Biochemist: The helices of this bacterial hemerythrin-like domain-containing protein expose greasy side chains among charged ones. How can an antibody Fv cover the former while satisfying the latter?

Target: MRQHQYLRSLRNKLLHLHACLLQAERINYEQRRGRVSSGELLQLVIEHEQFAWLHRISELIVHIDEMLSADEPILHDDLQELMRDVRELLMPSELGNAFERKYYHALQQEPAAVLAHAEVSKLLASDVEA

Starting Fv: VH: EVQLVQSGAEVKKPGASVKVSCKASGYTFTDYSMHWVRQAPGQGLEWIGGINPKNGDTFYRRKFQGRVTMTADTSTSTVYMELSSLRSEDTAVYYCARFDLDKTAHVYWGQGTLVTVSS VL: DVQVTQSPSSLSASVGDRVTITCRSSESTEFVDLLRVISWYLHKPGKAPQLLIYEASKRASGVPDRFSGSGSGTDFTLTISSLQPEDFATYYCQQLFMRFRTFGQGTKVEIK

Computed backbone of the complex, before any changes:
Amino acid sequence: MRQHQYLRSLRNKLLHLHACLLQAERINYEQRRGRVSSGELLQLVIEHEQFAWLHRISELIVHIDEMLSADEPILHDDLQELMRDVRELLMPSELGNAFERKYYHALQQEPAAVLAHAEVSKLLASDVEA
Amino acid sequence: EVQLVQSGAEVKKPGASVKVSCKASGYTFTDYSMHWVRQAPGQGLEWIGGINPKNGDTFYRRKFQGRVTMTADTSTSTVYMELSSLRSEDTAVYYCARFDLDKTAHVYWGQGTLVTVSS
Amino acid sequence: DVQVTQSPSSLSASVGDRVTITCRSSESTEFVDLLRVISWYLHKPGKAPQLLIYEASKRASGVPDRFSGSGSGTDFTLTISSLQPEDFATYYCQQLFMRFRTFGQGTKVEIK
Repeated sequence: MRQHQYLRSLRNKLLHLHACLLQAERINYEQRRGRVSSGELLQLVIEHEQFAWLHRISELIVHIDEMLSADEPILHDDLQELMRDVRELLMPSELGNAFERKYYHALQQEPAAVLAHAEVSKLLASDVEA
Repeated sequence: EVQLVQSGAEVKKPGASVKVSCKASGYTFTDYSMHWVRQAPGQGLEWIGGINPKNGDTFYRRKFQGRVTMTADTSTSTVYMELSSLRSEDTAVYYCARFDLDKTAHVYWGQGTLVTVSS
Repeated sequence: DVQVTQSPSSLSASVGDRVTITCRSSESTEFVDLLRVISWYLHKPGKAPQLLIYEASKRASGVPDRFSGSGSGTDFTLTISSLQPEDFATYYCQQLFMRFRTFGQGTKVEIK
């Protein structure tokens, strides 16, 4: 798979995973606090501590967008470092760090997130063609 | 009422640093992130980044990564933006801003701080 | 950064004209509902930018109903249904992606 096409595919799968995880957190929030409008949700995603763990994923997405928009060629080492960062982040663990525990519970709660996680993992396991 | 009051104009030489302050009042300082936007003469608006004052977490446009540092002092309800390794193209008016996305969506702007970079 | 592109960069129009400005995002939002939120701003020299439209189509408080926003996915439009003398300004779209914001390059609207 060509480097730019690979990065676009990874970005799209991470966007989908992020949306599934956001939905899981929205459900958790609304169960305790009642329904929220789209504007209220956007404010919560940006400012509220309950949603802060999702920033780790969105920052990877922004990093990929910056790599895709740069004039310079994508270096092999930079691509490999990004892939490693994604693999290391997306490790669900009930007994792990704060992100890993949140991720583990979200995957238990949201079946669509499990499918999205699997799609990212499958892509990370495939070879990148030069 | 929400007010954002910025520090005064600065004149700097290339290679120097500048630190602009933005003092907030009229709301709970730690409930909202503070953003910085600049406009160079004859140019459009450019978002620089922001900071969550509750925990000090920062998020910067990649263009400024490594040159910008934002900090917040909760005891004075003040955000600072420091830009280093200044170049002539950093000449601009710098605004702090608070973006509300709730029911009535609103943006509160500081009055702007002119930073001039010249030899 | 996610890029947004405005069109046109400038235009001249008469009082009463219908004016349309477009904003295009470089990336599709087909997978998620909340990842791209478009706002429109009016900016006059010597004044702070004024929010006109948020969430693509919602008018901010106090904004006249001649201003409307529409669009989804990658393509968004600001329409001024009947241009007034006070609408001479530069208009910016802004994309919000999570905590990150990107302004378009601006559209200068000049009254003939």

Structural biologist: Every structure and binding effect here is computed rather than measured. Numbering runs sequentially along each chain.

Biochemist: Light-chain E27 forms a salt bridge with target R11 but lies near target D65. Which way does E27->T move binding?

Structural biologist: Predicted binding hardly moves, so glutamate stays. Threonine only grazes both residues, perhaps giving up an attraction and a repulsion together.

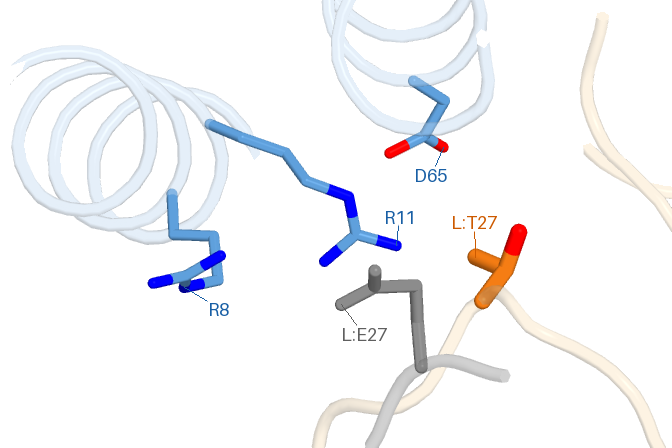
Light-chain E27->T near target R8, R11 and D65, with the old side chain gray, the new orange and target residues blue. Here and below, any dashes link polar atoms that lie close in one sampled model; the text follows the consensus of the predictions, so the two can differ.

Biochemist: Light-chain R99 rests on target I46, hydrogen-bonds to H55 and pairs with E59. Is the R99->K variant tighter or looser?

Structural biologist: Much looser, by prediction, with no reliable pose. Lysine keeps the charge, so arginine's reach and branched hydrogen-bonding group probably matter.

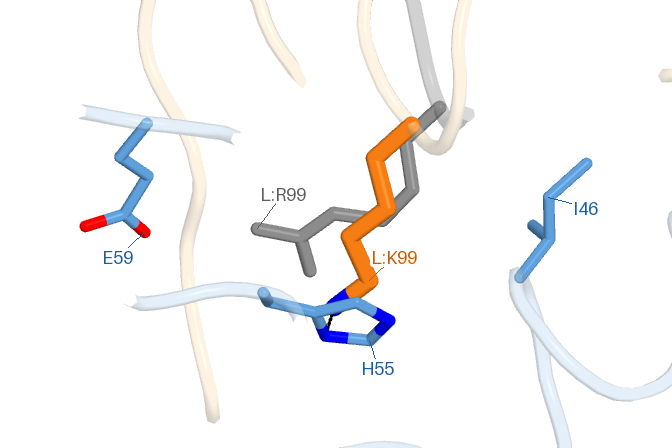
Light-chain R99->K beside target I46, H55 and E59.

Biochemist: Light-chain M98 lies against target H18, V45 and S58. Is M98->K harmful or helpful?

Structural biologist: Very harmful, the prediction suggests. No dependable pose emerges; burying a charge there may be costly.

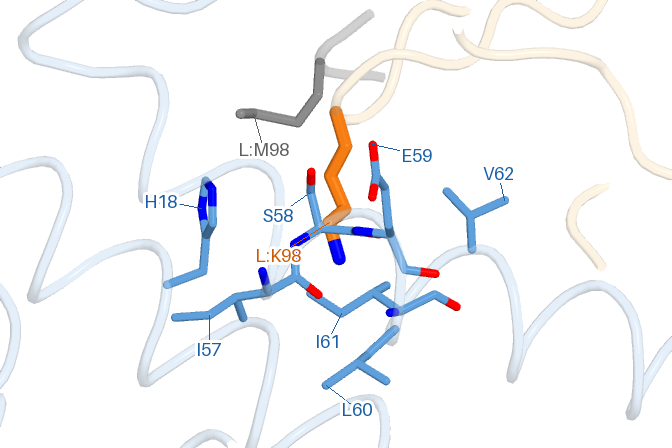
Light-chain M98->K laid onto the earlier pose, near target H18, S58 and V62.

Biochemist: Heavy-chain F99 just brushes target Q43. How does F99->Y change binding?

Structural biologist: It sharply erodes predicted binding and leaves the pose uncertain. That marginal contact doesn't explain why a hydroxyl costs so much.

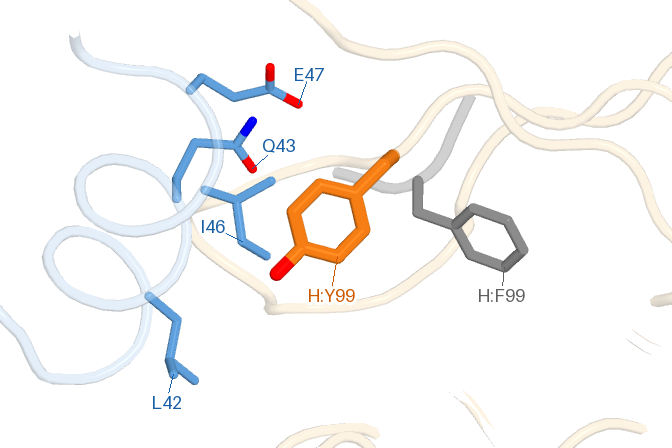
Heavy-chain F99->Y laid onto the earlier pose, near target L42, Q43, I46 and E47.

Biochemist: Heavy-chain T104, in CDR-H3, has no consistent target contact. Where does T104->Y take binding?

Structural biologist: Predicted binding improves greatly, making this the best design so far. Tyrosine covers target L42, Q43 and I46, plausibly burying greasy surface. The pose also shifts: heavy-chain R61 and R62 gain salt bridges to target E66 and D85, while some backbone hydrogen bonds disappear. The benefit may therefore be partly indirect.

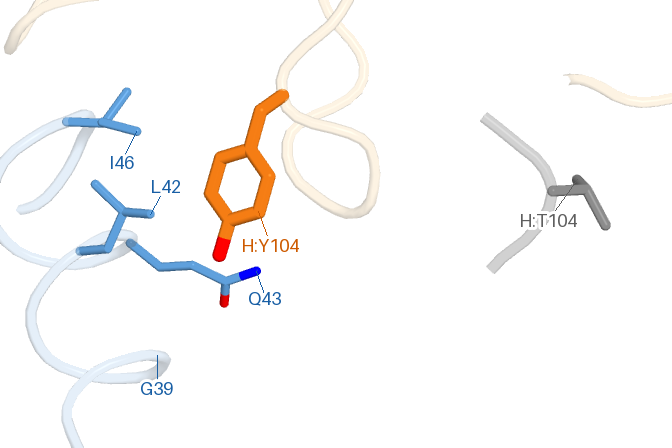
Heavy-chain T104->Y near target G39, L42, Q43 and I46, with the old binder laid onto the new pose.

Biochemist: Light-chain F31 now sits against target L15, H18, A19 and L22. Does F31->Y tighten or loosen binding?

Structural biologist: It tightens modelled binding and is kept. The ring retains its packing and adds a hydrogen bond to target H18, likely suiting a polar spot in a hydrophobic patch.

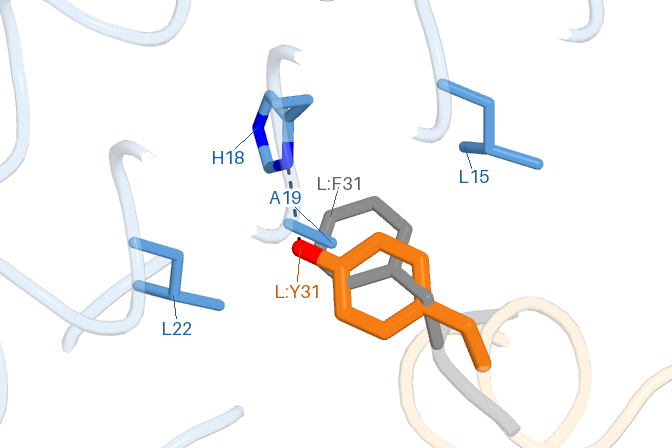
Light-chain F31->Y against target L15, H18, A19 and L22.

Biochemist: Neighboring light-chain V32 scarcely reaches target R11 and L15. Does V32->E hurt or help?

Structural biologist: It is predicted to help, and carries forward. Glutamate leans on target L15 and forms a salt bridge with R11, which loses its bridge to light-chain E27. Position 32 may be the better place for that charge.

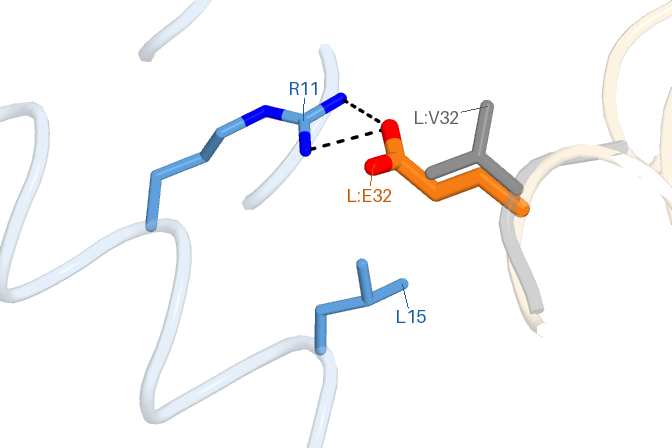
Light-chain V32->E beside target R11 and L15.

Biochemist: Light-chain L96 contacts target I46. What does L96->V do?

Structural biologist: It weakens computed binding. Valine hardly reaches I46, so it is probably too short to fill the gap.

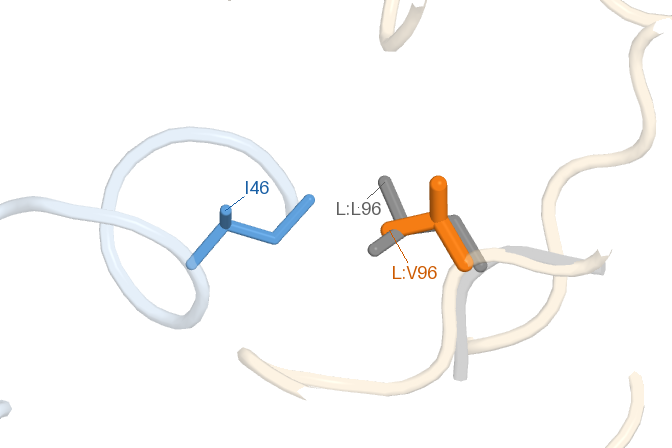
Light-chain L96->V beside target I46.

Biochemist: Heavy-chain V107 makes no regular contact with the target. Does V107->I shift binding either way?

Structural biologist: No clear shift is predicted, so valine stays. Isoleucine doesn't engage the target either, and a new hydrogen bond from heavy-chain N55 to target E49 brings no evident benefit.

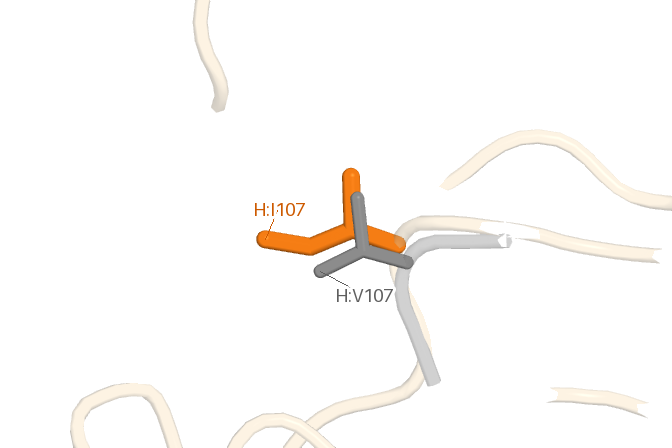
Heavy-chain V107->I, with no target residue close enough to draw.

Biochemist: Heavy-chain Y104 covers target L42, Q43 and I46, and now hydrogen-bonds to Q43 and the G39 backbone. Is Y104->Q tighter or looser than the best design so far?

Structural biologist: Looser, as modelled. Glutamine still touches L42 and Q43 but loses I46 and those hydrogen bonds, suggesting the ring spans this patch better.

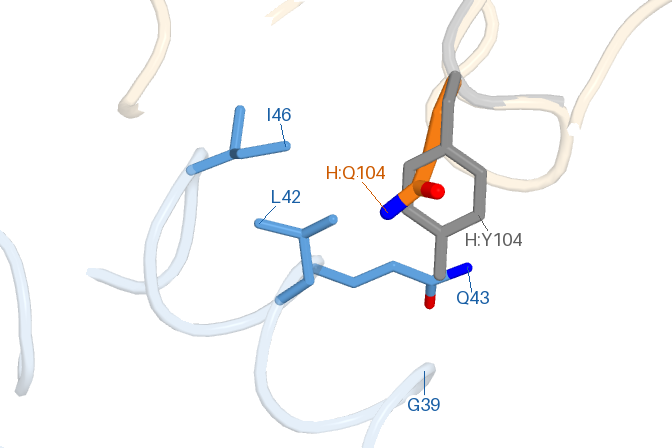
Heavy-chain Y104->Q near target G39, L42, Q43 and I46.

Biochemist: Light-chain F100 presses against target S58, E59 and V62. Is F100->P a help or a hindrance?

Structural biologist: A severe hindrance to predicted binding, with no trustworthy pose. Proline removes the aromatic surface and may distort the CDR-L3 backbone.

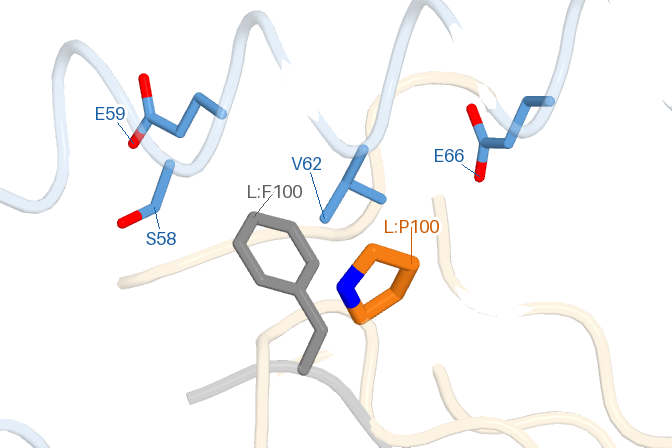
Light-chain F100->P laid onto the earlier pose, near target S58, E59, V62 and E66.

Biochemist: Heavy-chain L101 nestles against target Q43, I46 and E47. What is the effect of L101->H?

Structural biologist: It erodes expected binding. Histidine makes a backbone hydrogen bond with Q43, which seemingly cannot repay the lost packing.

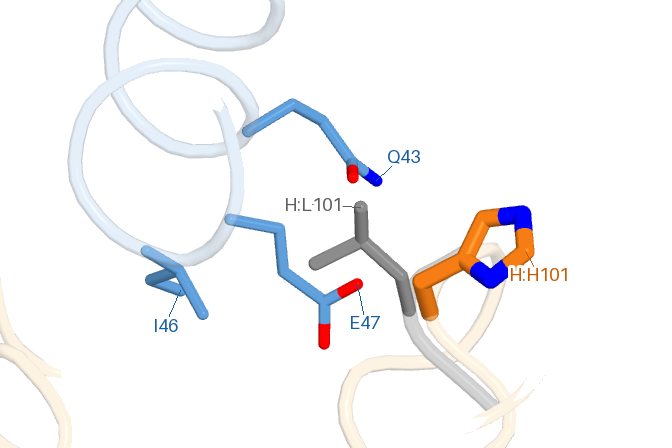
Heavy-chain L101->H beside target Q43, I46 and E47.

Biochemist: Take heavy-chain Y104->T with light-chain V37->S and F100->H. The tyrosine covers the target's L42 patch, the valine skims L42, and the phenylalanine meets S58, E59 and V62. Which way does binding go?

Structural biologist: Upward, in the prediction, and all three edits are kept. Light-chain H100 hydrogen-bonds to target E59 and E66 while still contacting V62. Light-chain S37 remains peripheral, heavy-chain T104 loses steady contact, and heavy-chain R62 settles against target E66 and M67. Histidine plausibly suits this acidic surface, but no edit can be credited alone. Evidently the tyrosine is dispensable in this combination.

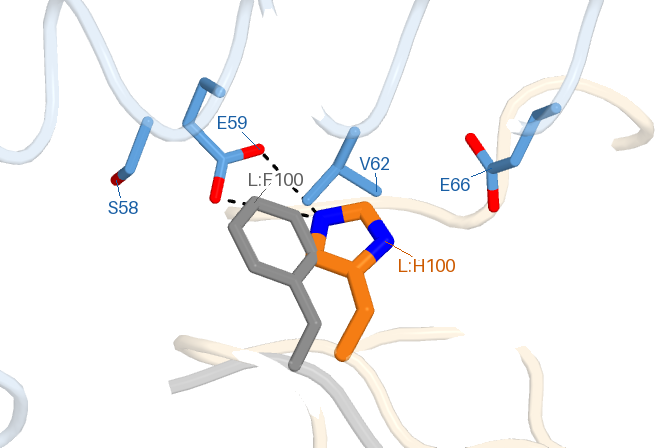
Light-chain F100->H beside target S58, E59, V62 and E66.

Biochemist: Light-chain F97 rests on target V62. Does the F97->S variant hold more tightly or more loosely?

Structural biologist: Far more loosely, by computation. Serine makes no lasting contact, and light-chain Y31 loses its hold on target H18 and L22. The phenylalanine may also brace neighboring CDR-L1.

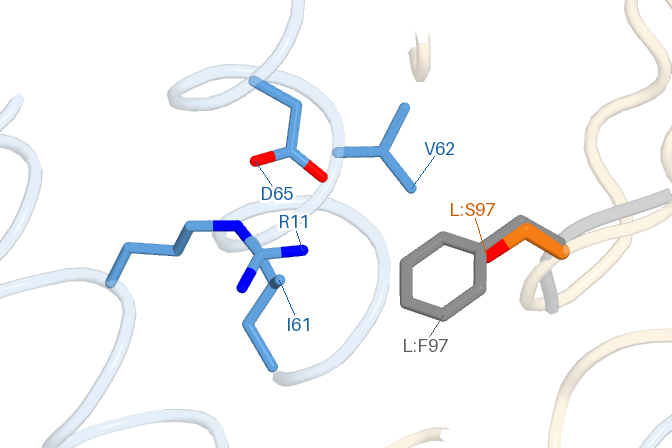
Light-chain F97->S near target R11, I61, V62 and D65.

Biochemist: Heavy-chain D57 and D102 graze target H55 and Q43 respectively, and light-chain L96 meets target I46. Are D57->L, D102->H and L96->F together harmful or helpful?

Structural biologist: Harmful, the prediction indicates. Each new side chain packs against its partner, but heavy-chain L101 loses contact with target Q43 and E47, and heavy-chain D100 approaches the like-charged E47. Those costs may outweigh the gains, though no single edit can be blamed.

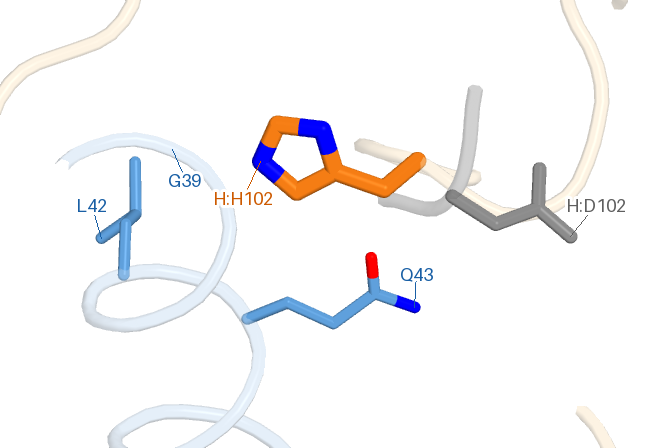
Heavy-chain D102->H near target G39, L42 and Q43.

Biochemist: Light-chain M98 now touches target H18, S58 and V62. How does M98->E affect binding?

Structural biologist: Predicted binding falls steeply, and no convincing pose remains. With lysine also disfavored, this spot seems to want an uncharged, hydrophobic side chain.

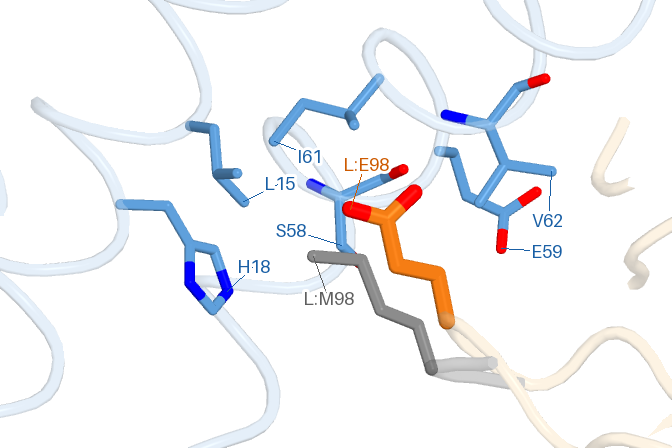
Light-chain M98->E laid onto the earlier pose, near target H18, S58, E59 and V62.

Biochemist: Which design comes out best overall?

Structural biologist: The one carrying light-chain F31->Y, V32->E, V37->S and F100->H, with the heavy chain back at its starting sequence. It is predicted to bind far better than the start, with a confidently modelled interface.

Final Fv: VH: EVQLVQSGAEVKKPGASVKVSCKASGYTFTDYSMHWVRQAPGQGLEWIGGINPKNGDTFYRRKFQGRVTMTADTSTSTVYMELSSLRSEDTAVYYCARFDLDKTAHVYWGQGTLVTVSS VL: DVQVTQSPSSLSASVGDRVTITCRSSESTEYEDLLRSISWYLHKPGKAPQLLIYEASKRASGVPDRFSGSGSGTDFTLTISSLQPEDFATYYCQQLFMRHRTFGQGTKVEIK

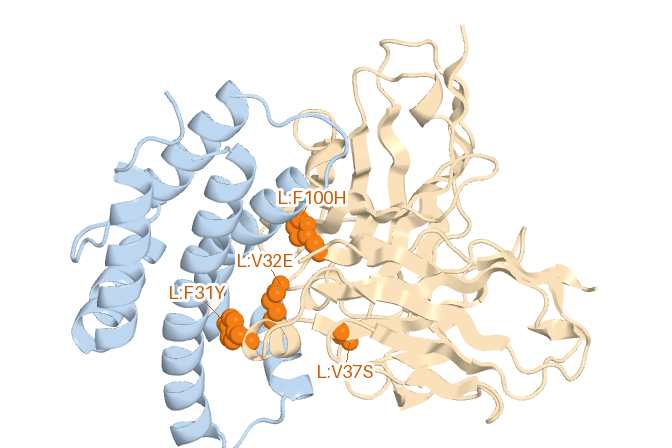
The final complex, with the target pale blue, the binder pale orange and side chains that differ from the start as orange spheres.

Biochemist: So what does this target want from a binder?

Structural biologist: The predictions favor hydrophobic packing with matched polar partners, mostly from the light chain. In CDR-L3, that means leucine at 96 against target I46, an aromatic ring at 97 and methionine at 98 against target V62, and arginine at 99 for target H55 and E59. Histidine at 100, seen only in combination, complements target E59 and E66. In CDR-L1, they favor tyrosine at 31 for target H18 and glutamate at 32 for target R11. Heavy-chain L101 adds nonpolar cover over target I46.

They disfavor charge at light-chain 98, smaller side chains at 96 or 97, lysine at 99 and proline at 100, along with tyrosine at heavy-chain 99 and histidine at heavy-chain 101.